# Editing a minibinder against a Caudoviricetes dihydrofolate reductase

The target was dihydrofolate reductase from an unclassified member of the Caudoviricetes.

Target sequence: MRLVVAVSRNDVIGTELNGRHIIPWSLPSDMTRFARLTNGHTMICGRRTYESLPSSFDLGNRDIIVMTRQGRMKSSDPRIRYANSRTDVMEMIQGEEDRTAVIGGSEVYAQFVDDCDEVCITFVQVEVEYGTAYFPSKFLKSNGWTPMLTHIERHVDDEYDTVFQHYKRSS

Starting binder: MEEVMEEIKKLMKHFKGDSLSVEFDEDGNPIAVNYPDDADDDDVELYLNFLPDSQIKRLLEYLKRKVKEQ

Predicted structure:
């Protein structure tokens, strides 16, 4: 499975404003990369992450499994499915793990990180002082994870510079 | 390591590309290097801080070899 995440220098992936979960940056280059990394994949996310997707977001060649305690929800779009546990997700994606992407939030990352053999991480060059959601990235420096690509991105429309890394490990 | 990093800064300037990047294979060996016209030594230092020491040393050996082949 592939994990896709963007973090601040202090491992923040989100903050809270007026009770709403928000992403504390605007990075068009990272959105383009996200689309490339998830193309042809089944995405796994929590309900808050799903609700944060732009209303104009077209799934295109993607499926999504939304994790919610209410797991019995149905959608008119067959590309949208619901699950209430990691076990449900793992049954749904059996035999297709190499075309599955974990896209957040922090609780979903924590549940599936041990099932992933790839981490695609964007280090946003900012510190977010009042973060409420985190992805602890320090484990990527431990034995078993190797950065296959490291790339500095500077894009005129990005709010901050970023460093992208693609990590792999042996399964 | 400071001596290794200083030599990398000198050698990377030979590898023109659109972005500052290094690609590694599954064994941790460099296979592609790019250095854009607008990069500087501070950019290389930022970049190298994201690499393990073993990859930094292999990058130096790769750069030396590739510059010789030019």
């Amino acid at each position: 499975m592939r994990l896709v995440v963007a973090v601040s220098r202090n491992d923040v992936i989100g903050t809270e404003l007026n009770g709403r979960h928000i992403i504390p940056w605007s990075l068009p280059s990272d959105m383009t990369r996200f689309a490339r990394l998830t193309n042809g994949h089944t995405m796994i996310c929590g309900r808050r992450t799903y609700e944060s997707l732009p209303s104009s977001f077209d799934l295109g060649n993607r499926d999504i499994i939304v994790m919610t305690r209410q797991g019995r929800m149905k959608s008119s779009d067959p590309r949208i499915r619901y699950a209430n546990s990691r076990t449900d997700v793992m049954e749904m994606i059996q035999g297709e793990e190499d075309r599955t992407a974990v896209i957040g939030g922090s609780e979903v990352y924590a549940q599936f990180v041990d099932d992933c053999d790839e981490v695609c991480i964007t280090f946003v060059q900012v510190e977010v002082e009042y973060g409420t959601a985190y992805f602890p990235s320090k484990f990527l420096k431990s034995n078993g994870w190797t950065p296959m690509l490291t790339h500095i991105e500077r894009h005129v429309d990005d709010e901050y510079d970023t460093v992208f890394q693609h990590y792999k490990r042996s399964s | 390591m400071e001596e290794v990093m200083e030599e990398i800064k000198k050698l990377m300037k030979h590898f023109k590309g659109d972005s500052l990047s290094v690609e590694f294979d599954e064994d941790g060996n460099p296979i592609a290097v790019n250095y854009p016209d607008d990069a500087d030594d501070d950019d290389v230092e930022l970049y190298l801080n994201f690499l393990p020491d073993s990859q930094i040393k292999r990058l130096l050996e790769y750069l030396k070899r590739k510059v010789k082949e030019q």

All structures and binding outcomes described here were computed, not measured.

## Step 1: E23F

Following E23F, the complex was predicted to be about as stable as the starting one. Binder E23, in the first strand, lay against target L149, and phenylalanine did the same. An aromatic ring might seem a better neighbour for leucine, but it found no additional partner. The change was not kept.

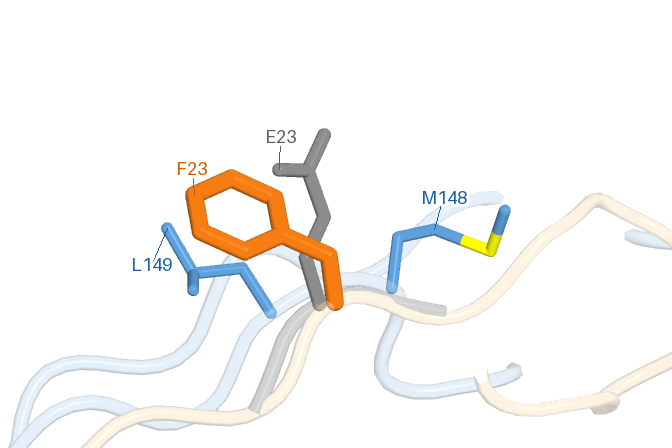
E23F beside target M148 and L149, with the old side chain in gray, the new one in orange and target residues in blue. Throughout, dashed lines are the polar contacts of just the one model drawn; the discussion ignores those that don't recur across predictions.

## Step 2: L20E, L51D and P52I

The predicted binding call for L20E, L51D and P52I was a loss. Binder L20 had rested on target I152 and shared a backbone hydrogen bond with it, while L51 and P52, in a binder loop, had covered target T150 and P147. The variant could not be placed reliably on the target. Replacing leucines with charged groups that prefer water was a plausible cause, although losing the rigid proline could also have mattered. All three changes were dropped.

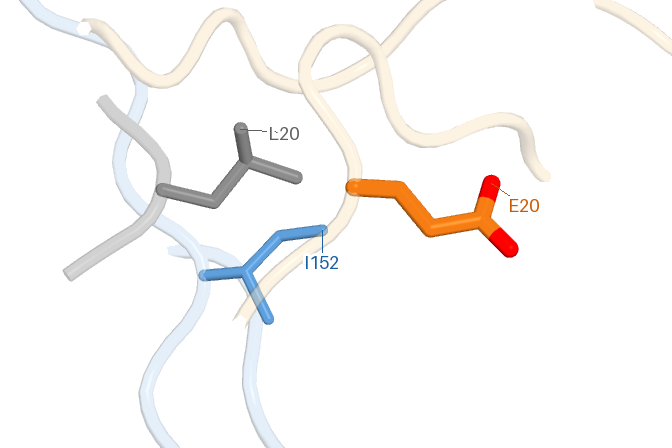
L20E near target I152, with the variant laid onto the earlier design's pose.

## Step 3: P30V

P30V was predicted to make the binder more potent. Neither proline nor valine at this loop position kept up contact with the target, and elsewhere binder F24 lost its side-chain contact with target M148. The contacts did not explain the gain, though removing proline's constraint may have let the binder's backbone settle differently. This variant became the best design so far.

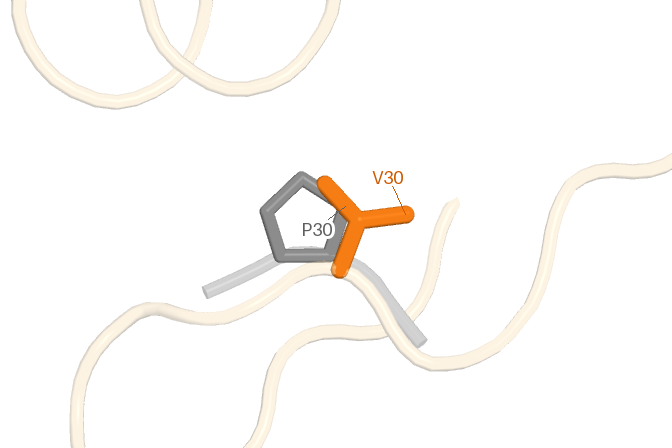
P30V, with no target residue close enough to be drawn.

## Step 4: L20G, F24H and F50I

The variant with L20G, F24H and F50I was modelled as engaging the target far less strongly than the best design so far. Binder L20 and F24 had formed backbone hydrogen bonds with target I152 and M148. F50, in the second helix, had nestled against target F123, V163 and Q165.

No dependable bound structure emerged. Glycine removes a side chain and loosens a strand, histidine is more polar than phenylalanine, and isoleucine lacks a broad ring. Any of these could have contributed, and none was kept.

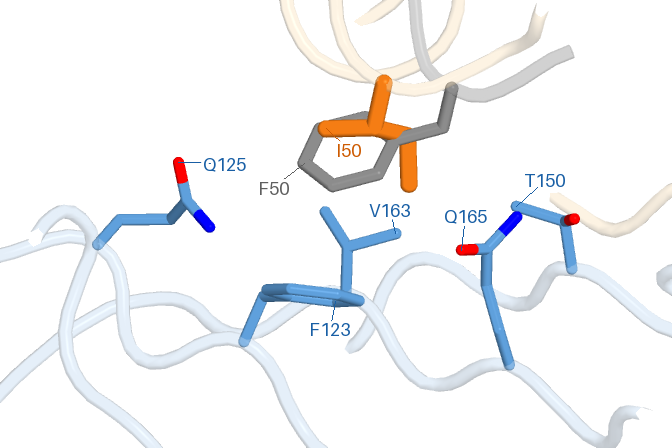
F50I among target F123, Q125, T150, V163 and Q165.

## Step 5: Q55D

With Q55D, the binder's predicted grip was far worse. Binder Q55, in the third helix, had leaned on target P147 and hydrogen-bonded to its backbone. Proline has no backbone NH, so the partner was its carbonyl oxygen, to which glutamine's amide can donate a hydrogen. Aspartate is shorter and negatively charged, and normally cannot donate. That mismatch may explain why the variant had no convincing placement. Q55 stayed.

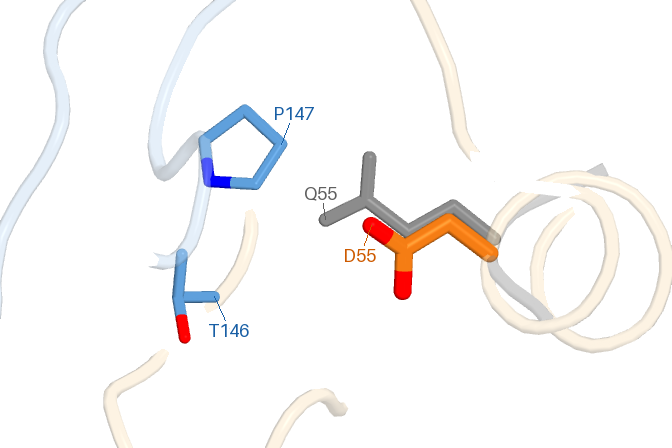
Q55D beside target T146 and P147.

## Step 6: F24I

When F24I was introduced, the computed verdict for binding was impairment. Isoleucine preserved the backbone hydrogen bond from the binder's first strand to target M148, but binder Q55 no longer nestled against target P147. The smaller, branched side chain may have altered how nearby parts of the binder were supported. F24 was retained.

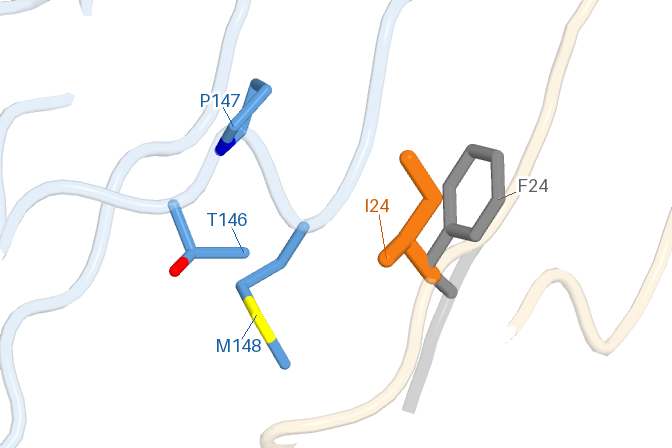
F24I near target T146, P147 and M148.

## Step 7: Q55E

Following Q55E, the modelled complex was far less stable. The contacts between binder Q55 and target P147 again gave way to an uncertain binding arrangement. Glutamate has the same reach as glutamine, so aspartate's shortness could hardly have been the whole problem in step 5. A negative charge near the target's carbonyl was the likelier shared cause. The change was discarded.

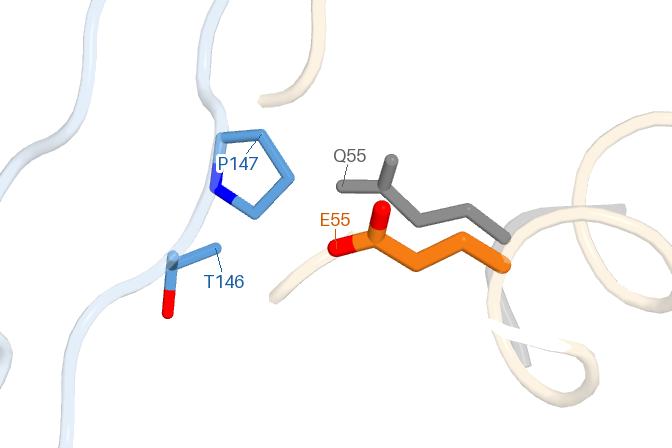
Q55E next to target T146 and P147.

## Step 8: L20V, S21P and E23N

For L20V, S21P and E23N, the computed binding call was a loss. In the binder's first strand, L20, S21 and E23 had met target I152, H151 and L149, respectively. Afterwards, V20 and P21 had no lasting hold on the target, the backbone hydrogen bond to I152 was gone, and N23 only grazed target M148 and L149.

Proline fits poorly into most strands and may have disturbed the pairing, but its effect could not be separated from the other changes. None was carried forward.

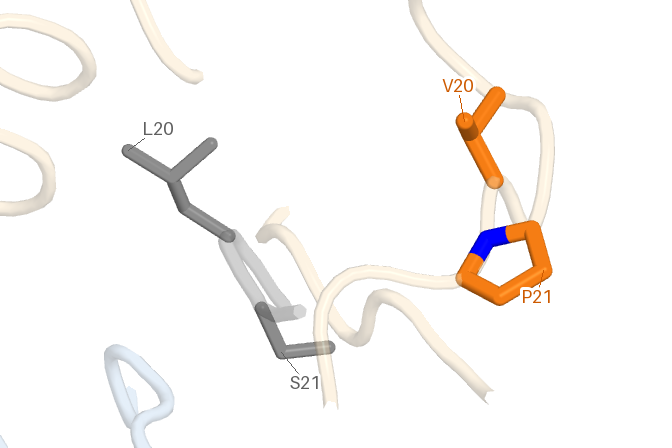
S21P and L20V, with the old binder laid onto the new pose and no target residue near enough to be drawn.

## Step 9: F50Y

F50Y was expected to give a more potent binder than the best design so far. Tyrosine preserved the binder helix's contacts with target F123, V163 and Q165, including the hydrogen bond from its own backbone to Q165. It also formed a new hydrogen bond with target Q125.

The site seemed suited to a ring with a polar tip, since the hydroxyl could reach a partner without sacrificing the nonpolar contacts. Y50 joined V30 in the best design so far.

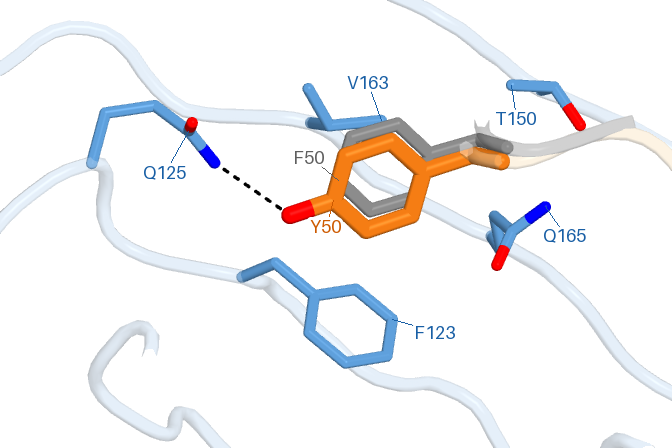
F50Y among target F123, Q125, T150, V163 and Q165.

## Step 10: E45D

The E45D variant was predicted to engage the target about as strongly as the best design so far. Although position 45 lay in the binder's second helix, neither residue there had a persistent target partner. Shortening the side chain while preserving its charge apparently mattered little, and E45 stayed.

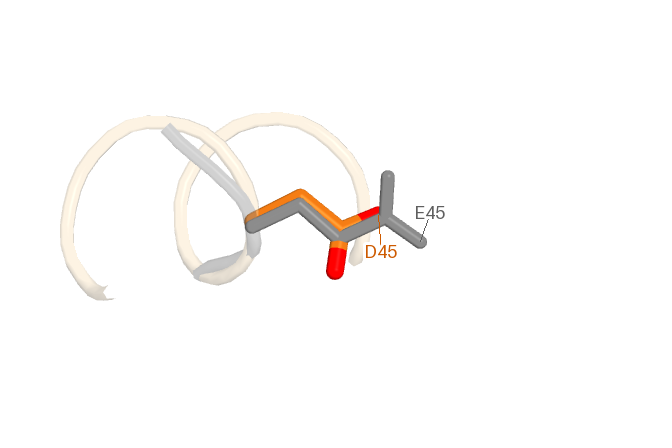
E45D, with no target residue within drawing range.

## Step 11: S19A, E23F and E26V

With S19A, E23F and E26V, the modelled grip on the target was far worse. Binder S19, in the loop before the first strand, had been hydrogen-bonding to target H151. Alanine, lacking the hydroxyl, only brushed H151 and I152. F23 sat more firmly against target L149 than E23 had in this design, while loop position 26 only skimmed target M148 both before and after.

E23F alone had been neutral in an earlier design, which cast suspicion on the other changes. The lost hydrogen bond was a candidate, but S19A was not tested alone. The set was dropped.

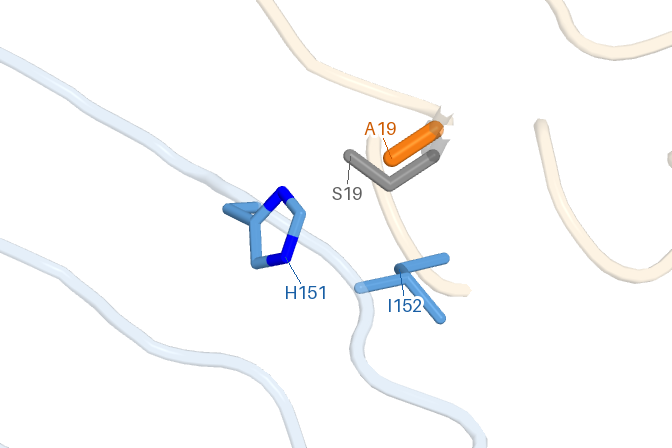
S19A beside target H151 and I152.

## Step 12: A39F, Y47L and S54D

Once A39F, Y47L and S54D were introduced, the predicted verdict for binding was a large improvement. Binder A39, in a loop, had not reached the target consistently, whereas F39 settled against target I152 and R154. A phenyl ring can cover both an isoleucine and the long side chain of an arginine.

In the second helix, L47 maintained the contacts Y47 had been making with target T150 and I152. Position 54, in the third helix, stayed out of regular contact, and binder E23 regained its seat on target L149. The added surface of F39 was an appealing explanation, but no variant isolated it. All three changes entered the best design so far.

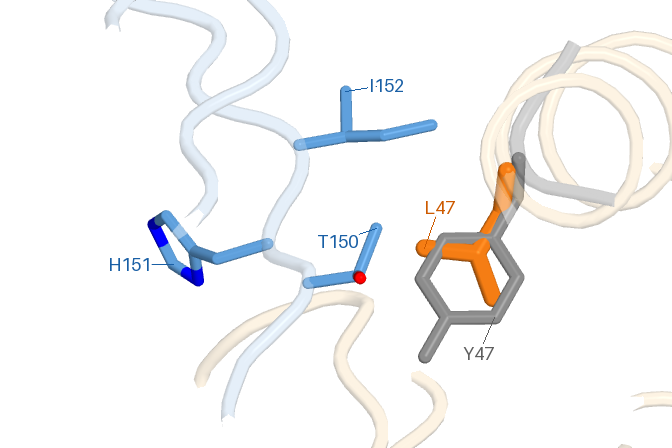
Y47L beside target T150, H151 and I152.

## Step 13: Q55Y

Following Q55Y, the computed complex was about equally stable. Tyrosine gave up the hydrogen bond to the backbone of target P147 but lay across both T146 and P147. Binder F24 and L51 gained contact with P147, and the backbone of binder N49 hydrogen-bonded to target K141. Meanwhile, binder Y50, L51 and P52 lost side-chain contact with target Q165, T150 and P147, respectively.

These gains and losses may have balanced. Glutamine's hydrogen bond thus appeared replaceable, which again pointed to charge as the trouble with the acidic variants. Q55 was kept.

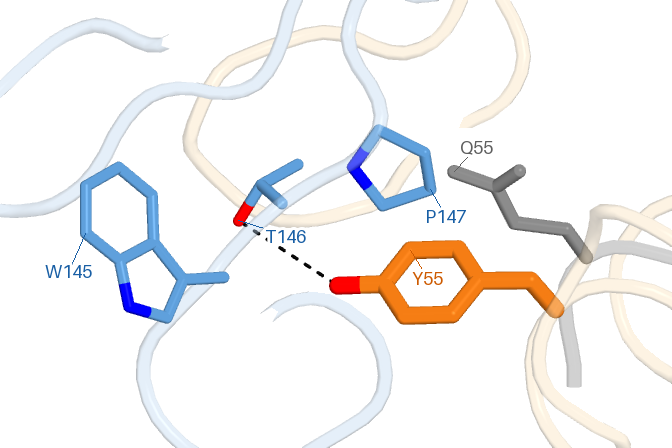
Q55Y near target W145, T146 and P147.

## Step 14: L47Q

The modelled binding call for L47Q was a large loss. Glutamine, in the binder's second helix, still met target T150 and I152 and added a hydrogen bond to the T150 backbone. Binder V22 gained contact with target T150, and F24 with P147 and M148. However, binder E23, Y50 and P52 lost their side-chain contacts with target L149, Q165 and P147, respectively.

Tyrosine and leucine both offered substantial nonpolar surface here. Tucking an amide into the same place may have cost more in lost contact with water than the new hydrogen bond repaid. L47 remained.

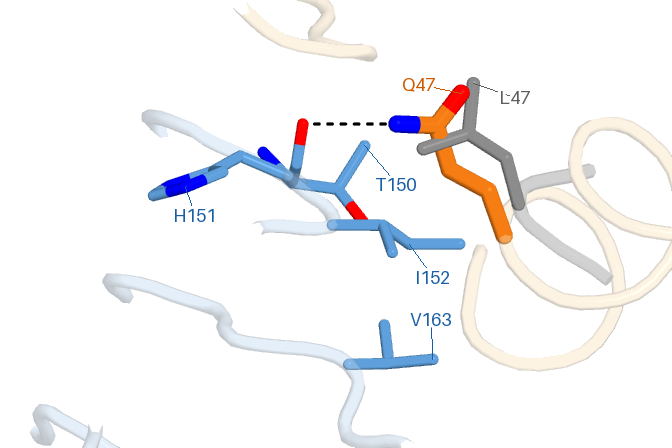
L47Q among target T150, H151, I152 and V163.

## Step 15: D25F

D25F was predicted to leave the binder less potent. Both aspartate and phenylalanine, in the loop after the binder's first strand, made only glancing contact with target M148, so the contacts offered no explanation. Aspartate often stabilizes turns, and the loop may have missed that support. The change was not adopted.

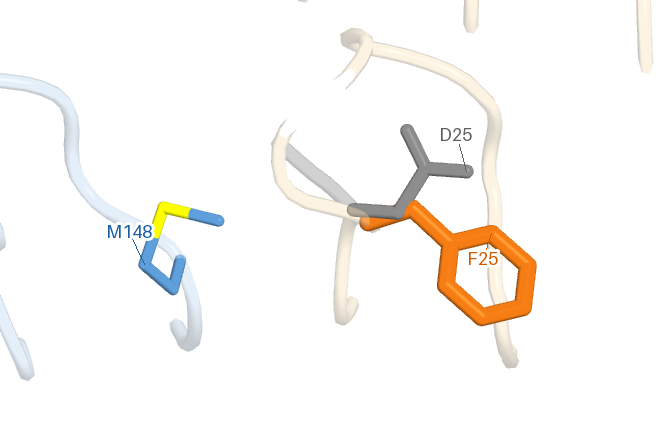
D25F near target M148.

## Step 16: V22I, E26F and Q55E

The variant with V22I, E26F and Q55E engaged the target less strongly, by prediction, than the best design so far. In the binder's strand, I22 kept the backbone hydrogen bond to target T150. In the loop, F26 extended the contact with target M148 to K168 and R169. E55 lost the hydrogen bond to target P147 and scarcely reached that residue.

Binder P52 also left P147, while L51 moved onto it, L47 met target H151 and the N49 backbone hydrogen-bonded to target K141. Given step 7, Q55E was the leading suspect, and it may have masked a benefit from another change. None was kept.

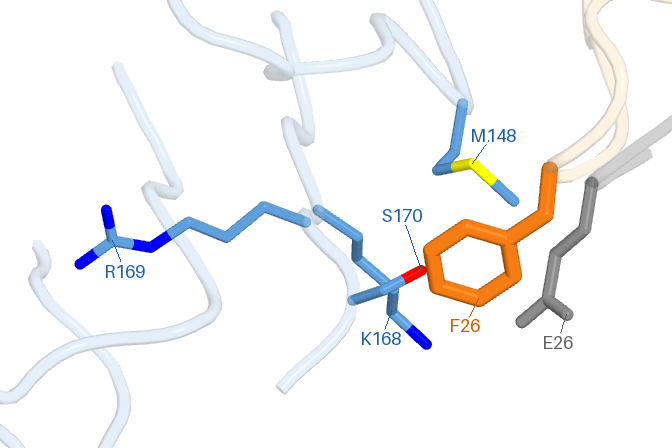
E26F near target M148, K168, R169 and S170.

## The final design

The best design overall came from step 12 and carried P30V, A39F, Y47L, F50Y and S54D. It was predicted to bind far better than the starting design, with a confidently modelled interface.

Final binder: MEEVMEEIKKLMKHFKGDSLSVEFDEDGNVIAVNYPDDFDDDDVELLLNYLPDDQIKRLLEYLKRKVKEQ

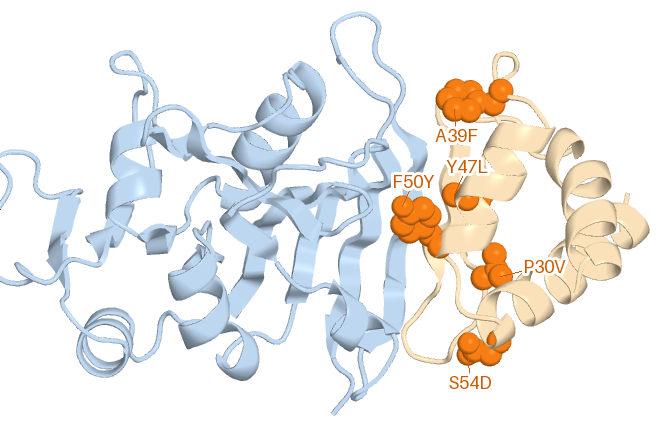
The whole final complex, with the target in pale blue, the binder in pale orange and side chains that differ from the start as orange spheres.

## What this target wants from a binder

The predictions favored a binder strand paired with a target strand, with backbone hydrogen bonds from binder L20, V22 and F24 to target I152, T150 and M148. Phenylalanine was preferred to isoleucine at position 24. Variants that included glycine, glutamate, valine or proline at the start of this strand fared worse, though always alongside other changes.

The favored design covered target I152 with nonpolar side chains from binder L20, F39, L46 and L47, while L51 and P52 covered target T150 and P147. Binder position 50 was best served by tyrosine, with its ring against target F123 and V163 and a hydrogen bond to Q125. Polar contacts included a salt bridge from binder D43 to target R154, which was never varied. Binder position 55, beside target P147, suited a neutral residue, either glutamine or tyrosine.

Away from the contacts, the predictions preferred valine to proline at binder position 30. They argued against an acid at 55, glutamine at 47 and phenylalanine at 25, and gave no reward for phenylalanine at 23. An added hydrogen bond was favored where the surrounding nonpolar contacts survived.